Designing a minibinder against a Salinicoccus TetR family regulator

The target is a TetR family transcriptional regulator from Salinicoccus, possibly represented here by a single domain.

Target sequence: MRKKEELLLMAAEIIQNEGIQALSMDYLAQKADITKGGVLYHFESKGNLLLKMNQMVIDNFDEKVEKHQKDMTGNYQFTRAYALATLDYLNQDQQSFLPAVFIASYADKDSLDLWQHFSGQWNDAFLADTGDRAKIMKLRLLADGIWFHVLYYRDDVNKREIEKVIHEECRILSEEGS

Starting binder, 77 residues: SFEEAIRELAALAAYYPRTGDERFSFEALHYAIFLLFGQSGSDESFDLAEDVLDQFDPDDPEAQRLRRALRLIRENR

Predicted complex (target, then binder):
């Protein structure tokens, strides 16, 4: 893993565990056991760091969607892939920081512009998906809501039940209209 | 529709400050903001979210963050 990517993952972890107000170039350097100049070599400012963090978490989510969709058949392919990518983050892999980084982006216009661009792309993909519009909307809203529920309820979340619900809905939709 | 979902989230968020469980209010508000990103939200949707935030203590740090975010998103439309 490159030093730049290690710093981005560490910054995202700080935001998730301690909030955006805890993130500074000095604190990141301290956590990474390098100088502030070492951090500044990779990132010009906190805003640049935040923008690159947002790009990283968005790209990682899109990669998971593409991975799930690659071998799918039938209707609802993008919508099911989107929901399954959301479940990957419930398992707390390294890309599970997406909702915390999204909320931190409220402080930065360039990061908000980036999110708006990708939200538009996701919206277009949902519109292009095949199947009943109401069922697409239902699964999309369910997947999106999981992000914010997990963020606020963390250890109180019944992850196994959420996984059951998403997998069952995906199974039902995969069998429709084929 | 997204507009209907935003209205229901705003109503949910407004209910929970009266019961003292602010987690539901903030969860619902962040979700509403996420939907507003995806859909070029209406002035009515932004007004509903701001009206809910007006019910919180003006010194609440999370309410302040949410209000700032709504302003920035609205101006960036």
């Amino acid at each position: 893993m490159r030093k730049k990517e290690e710093l981005l993952l560490m910054a995202a972890e700080i935001i998730q565990n301690e909030g955006i107000q805890a993130l500074s170039m000095d604190y990141l350097a301290q956590k990474a056991d390098i100088t502030k100049g070492g951090v500044l070599y990779h990132f010009e400012s906190k805003g640049n760091l935040l923008l690159k963090m947002n790009q990283m978490v968005i790209d990682n989510f899109d990669e998971k969607v593409e991975k799930h969709q690659k071998d799918m058949t039938g209707n609802y392919q993008f919508t099911r892939a989107y929901a399954l990518a959301t479940l990957d983050y419930l398992n707390q892999d390294q890309q599970s920081f997406l909702p915390a980084v999204f909320i931190a982006s409220y402080a930065d216009k360039d990061s908000l512009d980036l999110w708006q661009h990708f939200s538009g792309q996701w919206n277009d993909a949902f519109l292009a998906d095949t199947g009943d519009r109401a069922k697409i909307m239902k699964l999309r809203l369910l997947a999106d809501g999981i992000w914010f529920h997990v963020l606020y309820y963390r250890d109180d979340v019944n992850k196994r039940e959420i996984e059951k619900v998403i997998h069952e809905e995906c199974r039902i939709l995969s069998e429709e209209g084929s | 529709s997204f507009e209907e979902a935003i209205r229901e989230l705003a109503a949910l968020a407004a209910y929970y400050p009266r019961t003292g469980d602010e987690r539901f209010s903030f969860e619902a508000l962040h979700y509403a903001i996420f939907l507003l990103f995806g859909q070029s939200g209406s002035d009515e949707s932004f007004d509903l979210a701001e009206d809910v935030l007006d019910q919180f203590d003006p010194d609440d740090p999370e309410a302040q963050r949410l209000r700032r975010a709504l302003r920035l998103i609205r101006e960036n439309r």

The site is largely helical and rich in aromatic residues, including target F102, Y106, W115, W122, F148, Y152 and Y153, with the acidic D144 among them. The binder meets it mainly through helices 2 and 4. All structures and binding effects described here, however plausible, are computed predictions and have not been measured. Each trial edits the binder and is compared with the parent sequence, the best design up to that point.

(1) E27L, F37L and L66K are combined. Binder E27 hydrogen-bonds to target H149 and packs against F148 and Y152, F37 lies against target F102, L112 and Q116, and L66 grazes target Y106. Predicted affinity decreases sharply. No reliable complex emerges, and the loss cannot be assigned to one edit.

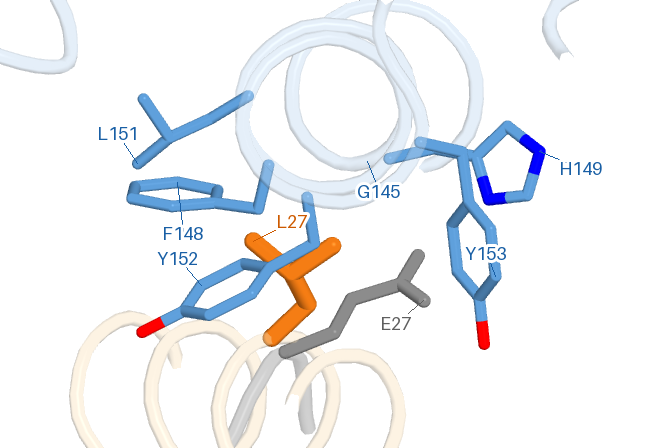
E27L overlaid on the parent's pose near target F148, H149 and Y152, with the old side chain gray, the new orange and target residues blue. Only one of the repeated predictions is pictured each time, with dashes for its possible hydrogen bonds; a bond that most other predictions lack is treated as absent in the text.

(2) Y31A truncates a tyrosine that hydrogen-bonds to the backbone of target L141 and covers L141, D144, G145 and F148. The variant is expected to be a much weaker binder. Its placement is uncertain, plausibly because a methyl group can neither fill this space nor donate that bond.

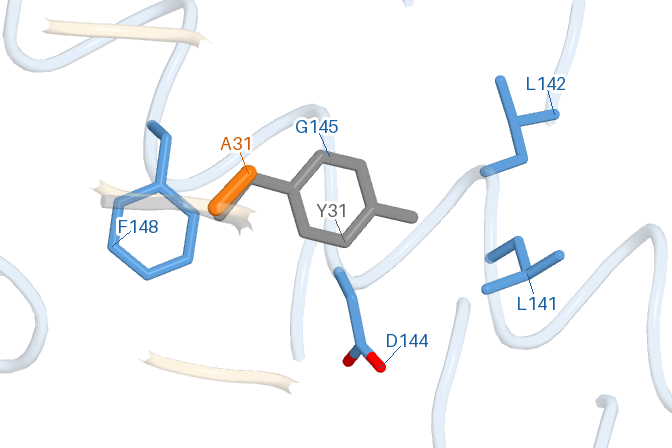
Y31A overlaid on the parent's pose near target L141, D144 and F148.

(3) E27A alone removes the glutamate that bonds to both the side chain and backbone of target H149. This is predicted to be very damaging. The binder has no dependable pose, suggesting that this parent relies on that polar anchor.

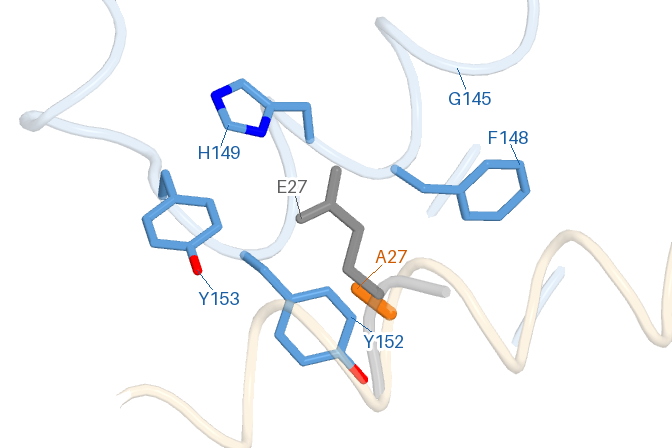
E27A overlaid on the parent's pose near target F148, H149 and Y152.

(4) E27A is joined by H30L and F37D. Besides the contacts of binder E27 and F37, these touch those of H30, which hydrogen-bonds to target Y106 and Y152. Predicted affinity decreases steeply, and the complex is poorly defined. E27A alone does similar harm, so little is learned about the other edits.

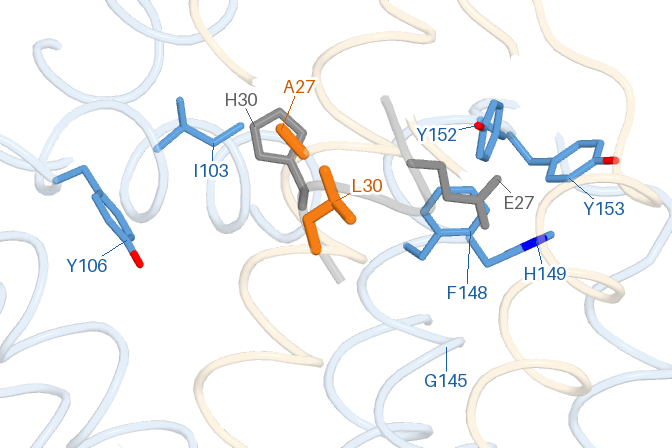
H30L and E27A near target Y106, F148, H149 and Y152.

(5) R23M, L35R and L66I alter an arginine paired with target D156 and two leucines touching target L141 and Y106, respectively. The set is expected to reduce affinity greatly. No convincing arrangement is found; losing the salt bridge or placing a charge against L141 could each contribute.

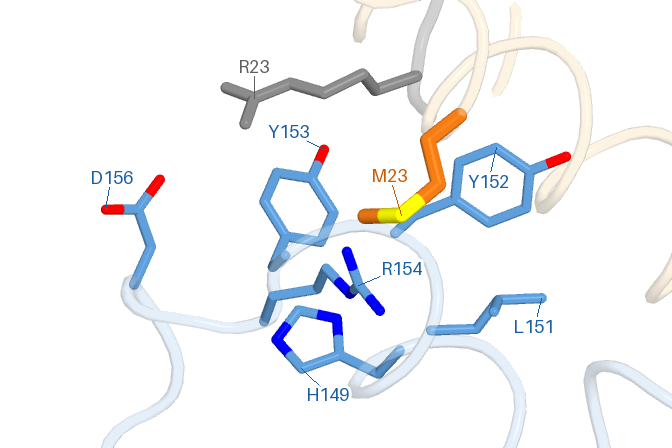
R23M overlaid on the parent's pose near target Y153 and D156.

(6) F37I replaces the ring resting on target F102, L112 and Q116. A far weaker binder is expected, with no settled pose. Isoleucine is hydrophobic but short and branched near the backbone, so it may fail to reach across this patch.

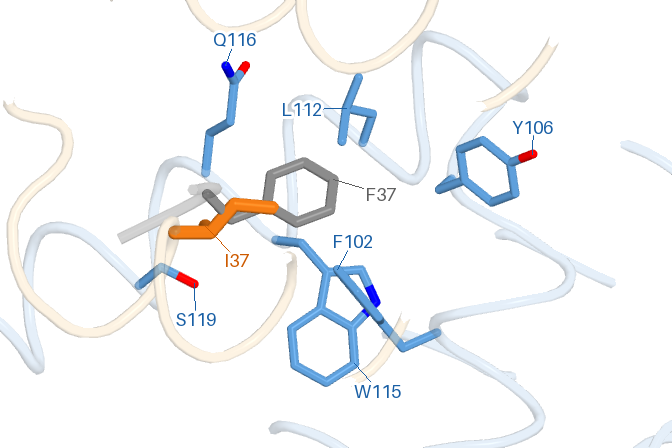
F37I near target F102, L112 and Q116.

(7) H30F, Q39K and R68Y come together. Binder H30 bridges target Y106 and Y152, Q39 hydrogen-bonds to target N123, and R68 leans on target A107. The combination is predicted to be severely damaging, leaving the binding mode unresolved. Phenylalanine cannot make histidine's hydrogen bonds, although that effect is not isolated.

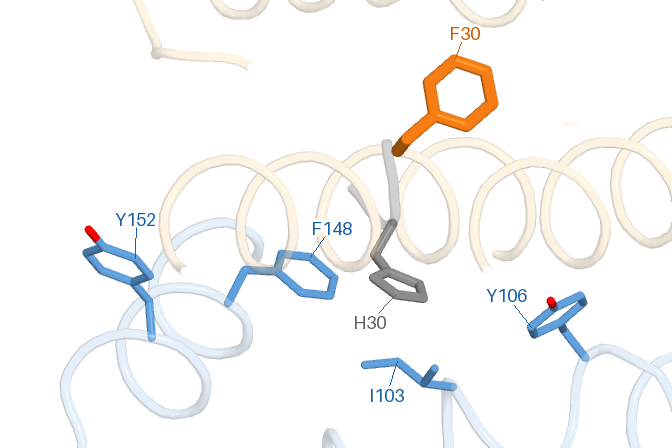
H30F near target I103, Y106, F148 and Y152.

(8) E62L changes a helix 4 glutamate that hydrogen-bonds to target Y152. Predicted affinity decreases greatly. There is no trustworthy structure to inspect, but a purely nonpolar side chain may be a poor neighbour for the tyrosine hydroxyl.

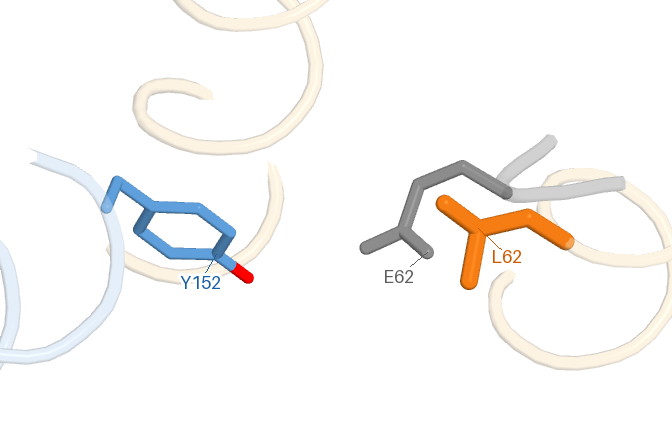
E62L beside target Y152.

(9) R65I replaces a helix 4 arginine bonded to the backbone of target I103. The edit is expected to enhance affinity and enters the parent sequence. Binder I65 only brushes target I103 and Y106; binder E62 gains packing on Y152, while H30 and I33 lose theirs on Y106. These contacts do not readily explain the gain.

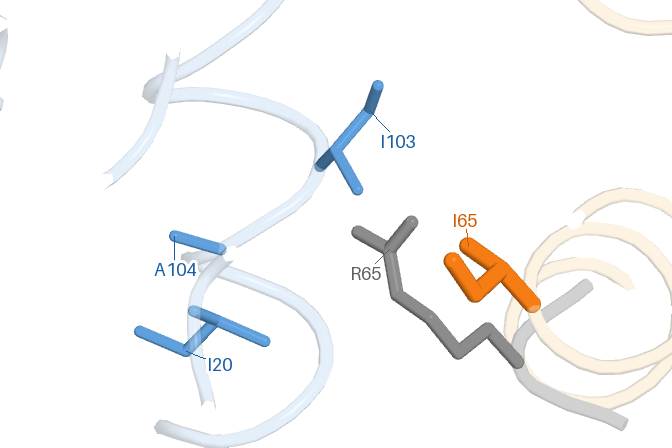
R65I near target I20, I103 and A104.

(10) I73V shortens a helix 4 residue in marginal contact with target Y106. The variant is expected to be a weaker binder. Valine makes no lasting target contact, and although binder F24 gains packing on target Y153, the backbone of binder G38 loses a hydrogen bond to target N123. The larger isoleucine may help hold the helices in position.

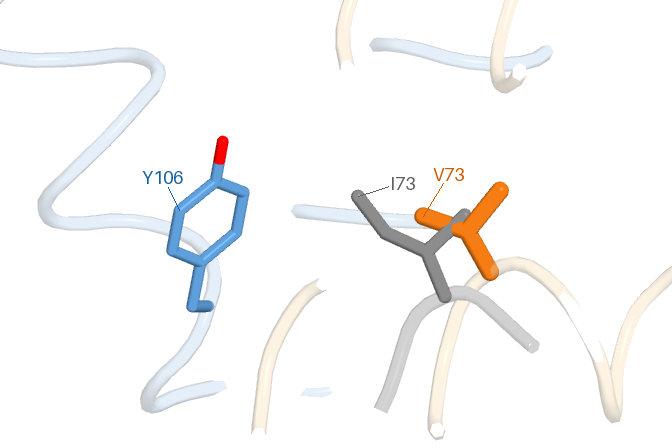
I73V beside target Y106.

(11) E27A, Y31Q and F37M edit three helix 2 residues, which contact target H149, the L141–F148 stretch, and the F102, L112, W115 and Q116 patch, respectively. Predicted affinity increases, and all three are carried forward. Binder A27 packs on target F148 and Y152, Q31 retains the bond to the L141 backbone, and M37 adds contact with Y106, perhaps helped by its flexibility. Binder F2 loses its packing on the target. No single edit can be credited, but the contrast with trial 3 suggests that the cost of E27A depends on the surrounding sequence.

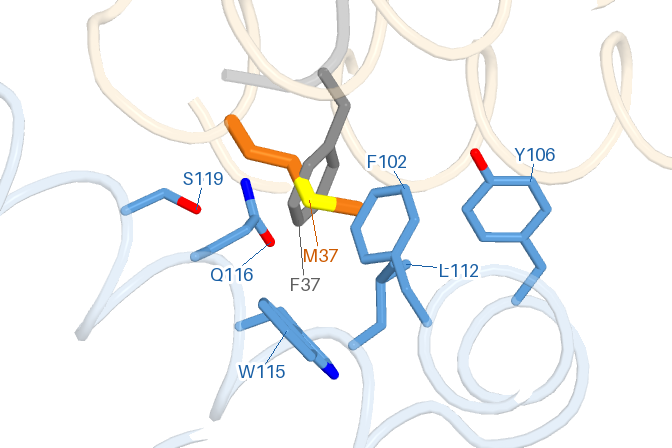
F37M near target F102, Y106, L112 and Q116.

(12) R23K exchanges one basic residue for another where the binder packs on target Y152 and Y153. The edit is predicted to be tolerated, without a gain, and the parent stands. Lysine keeps both contacts, probably through its similarly long aliphatic stem, though binder F24 loses its packing on Y153.

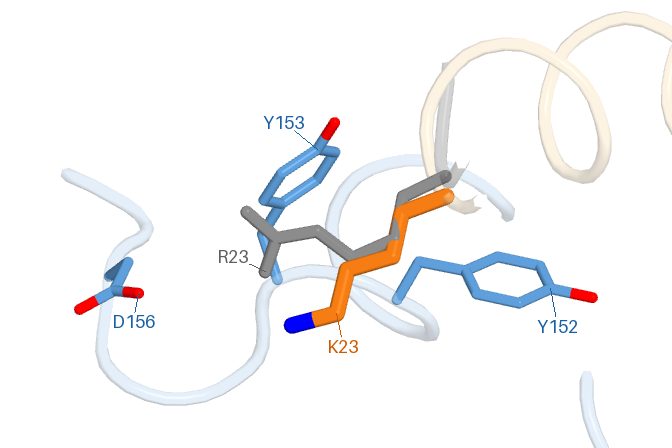
R23K near target Y152, Y153 and D156.

(13) E62N revisits the glutamate bonded to target Y152. Predicted affinity is essentially unchanged, and the edit is not kept. Asparagine packs on Y152 without the hydrogen bond, while several other contacts shift. Alongside E62L, this suggests that polarity matters more than that particular bond, although the parents differ.

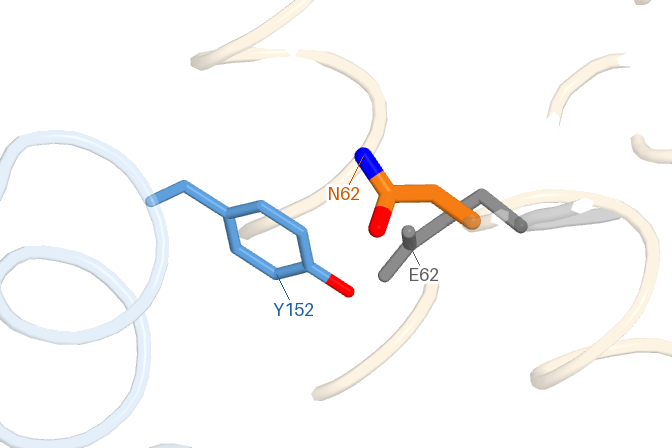
E62N beside target Y152.

(14) F34H is paired with L72M. Binder F34 sits among target F102, W115, W122, D144 and F148, and L72 touches target L112. The pair is expected to reduce affinity. Binder H34 gains hydrogen bonds to target S119 and D144 but loses packing on W115, while M72 still meets L112. The new bonds may not repay the burial of a polar ring, though L72M could also contribute.

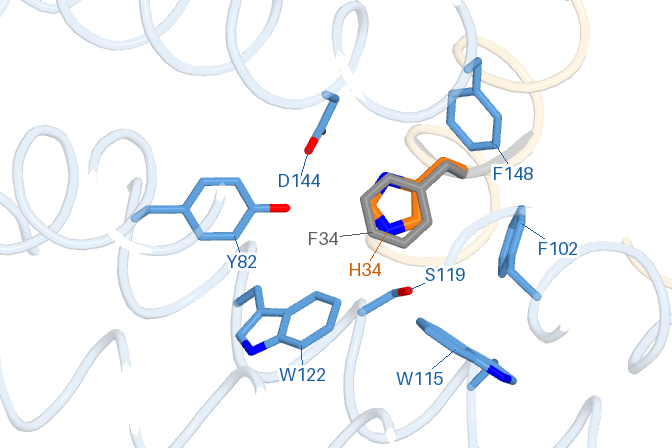
F34H among target F102, W115, S119, W122, D144 and F148.

(15) F24G and L72R replace residues that pack on target Y153 and L112, respectively. Together they are predicted to be advantageous, and both join the parent sequence. The backbone of binder G24 hydrogen-bonds to Y153, while R72 keeps the L112 contact and bonds to the backbone of target Y106. Either new bond could underlie the gain.

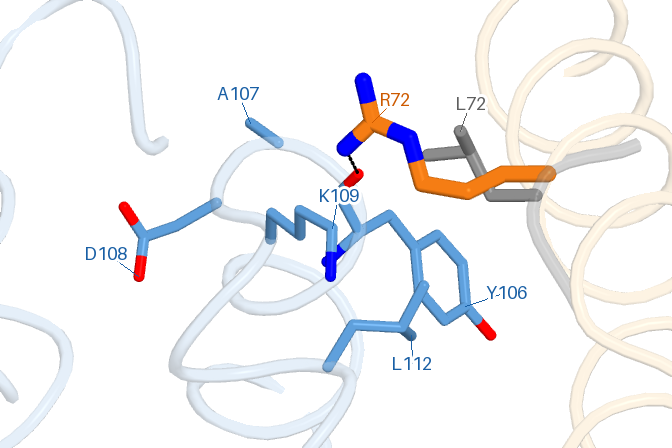
L72R near target Y106, A107 and L112.

(16) A27P changes the small residue against target F148 and Y152. Predicted affinity decreases. Proline keeps both contacts, but binder D21 loses its hold on target Y153 and binder R23 its salt bridge to target D156. Lacking a backbone NH, proline probably distorts the start of helix 2.

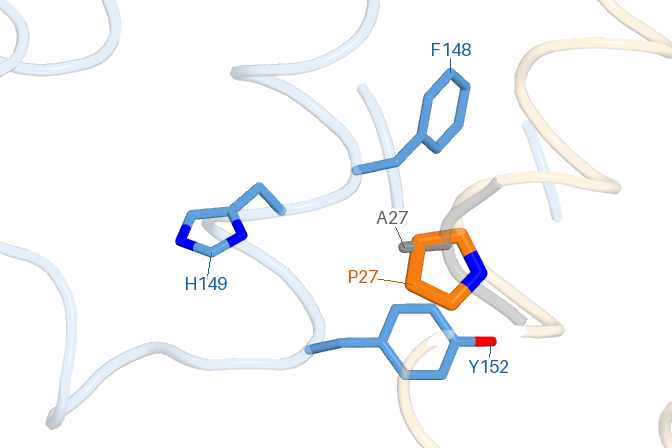
A27P near target F148, H149 and Y152.

(17) A5M enlarges a helix 1 residue touching target M137 and L141, and R72F replaces the arginine bonded to the backbone of target Y106. This is expected to give a weaker binder. Binder M5 keeps the same partners and F72 packs on target K109 and L112, but the Y106 bond disappears, as does one from binder N76 to target Q116. These polar losses may outweigh the added packing, though neither edit is tested alone.

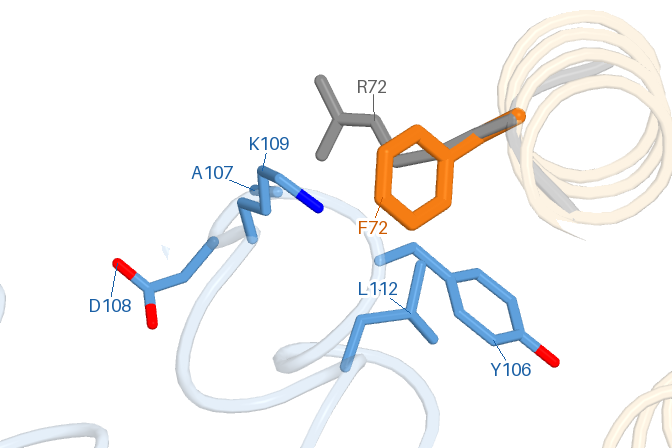
R72F near target Y106, K109 and L112.

(18) R23I and F34D replace the arginine paired with target D156 and the phenylalanine in the aromatic pocket. Predicted affinity decreases sharply. Binder I23 still packs on target Y152 and Y153 but forms no salt bridge, and R72 loses its bond to target Y106. Binder D34 packs only on target F148 and lies close to target D144. Charge repulsion and an emptied pocket are likely causes, though the edits are not separated.

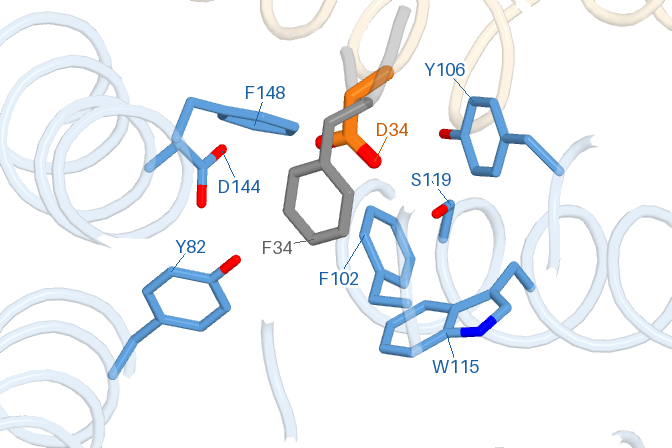
F34D near target F102, W115, D144 and F148.

The best design overall comes from trial 15 and carries F24G, E27A, Y31Q, F37M, R65I and L72R. It has a confidently modelled interface and is expected to be a much stronger binder than the starting design.

Final sequence: SFEEAIRELAALAAYYPRTGDERGSFAALHQAIFLLMGQSGSDESFDLAEDVLDQFDPDDPEAQILRRALRRIRENR

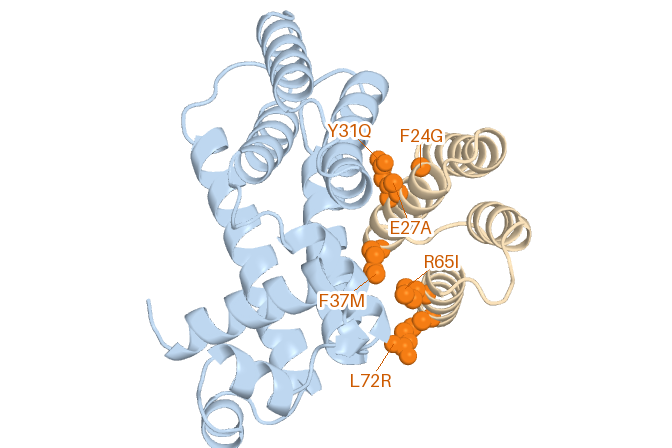
The final complex, with the target pale blue, the binder pale orange and side chains that differ from the start as orange spheres.

The predictions favor a binder that lays helix 2 along the target's aromatic surface. At its centre, they favor a large nonpolar ring at binder position 34, histidine at 30 bridging target Y106 and Y152, and a side chain at 31 able to bond to the target L141 backbone. Alanine at 27 is favored in company with Q31 and a long, flexible M37. At the edges, the preferred binder has a long basic residue at 23, a polar one at 62, isoleucine at 65 and 73, and G24 together with R72, which bond to target Y153 and the Y106 backbone. The predictions argue against proline at 27, alanine at 31, isoleucine at 37 and leucine at 62, each tested in only one background, and, less directly, against polar residues at 34, especially an acid beside target D144.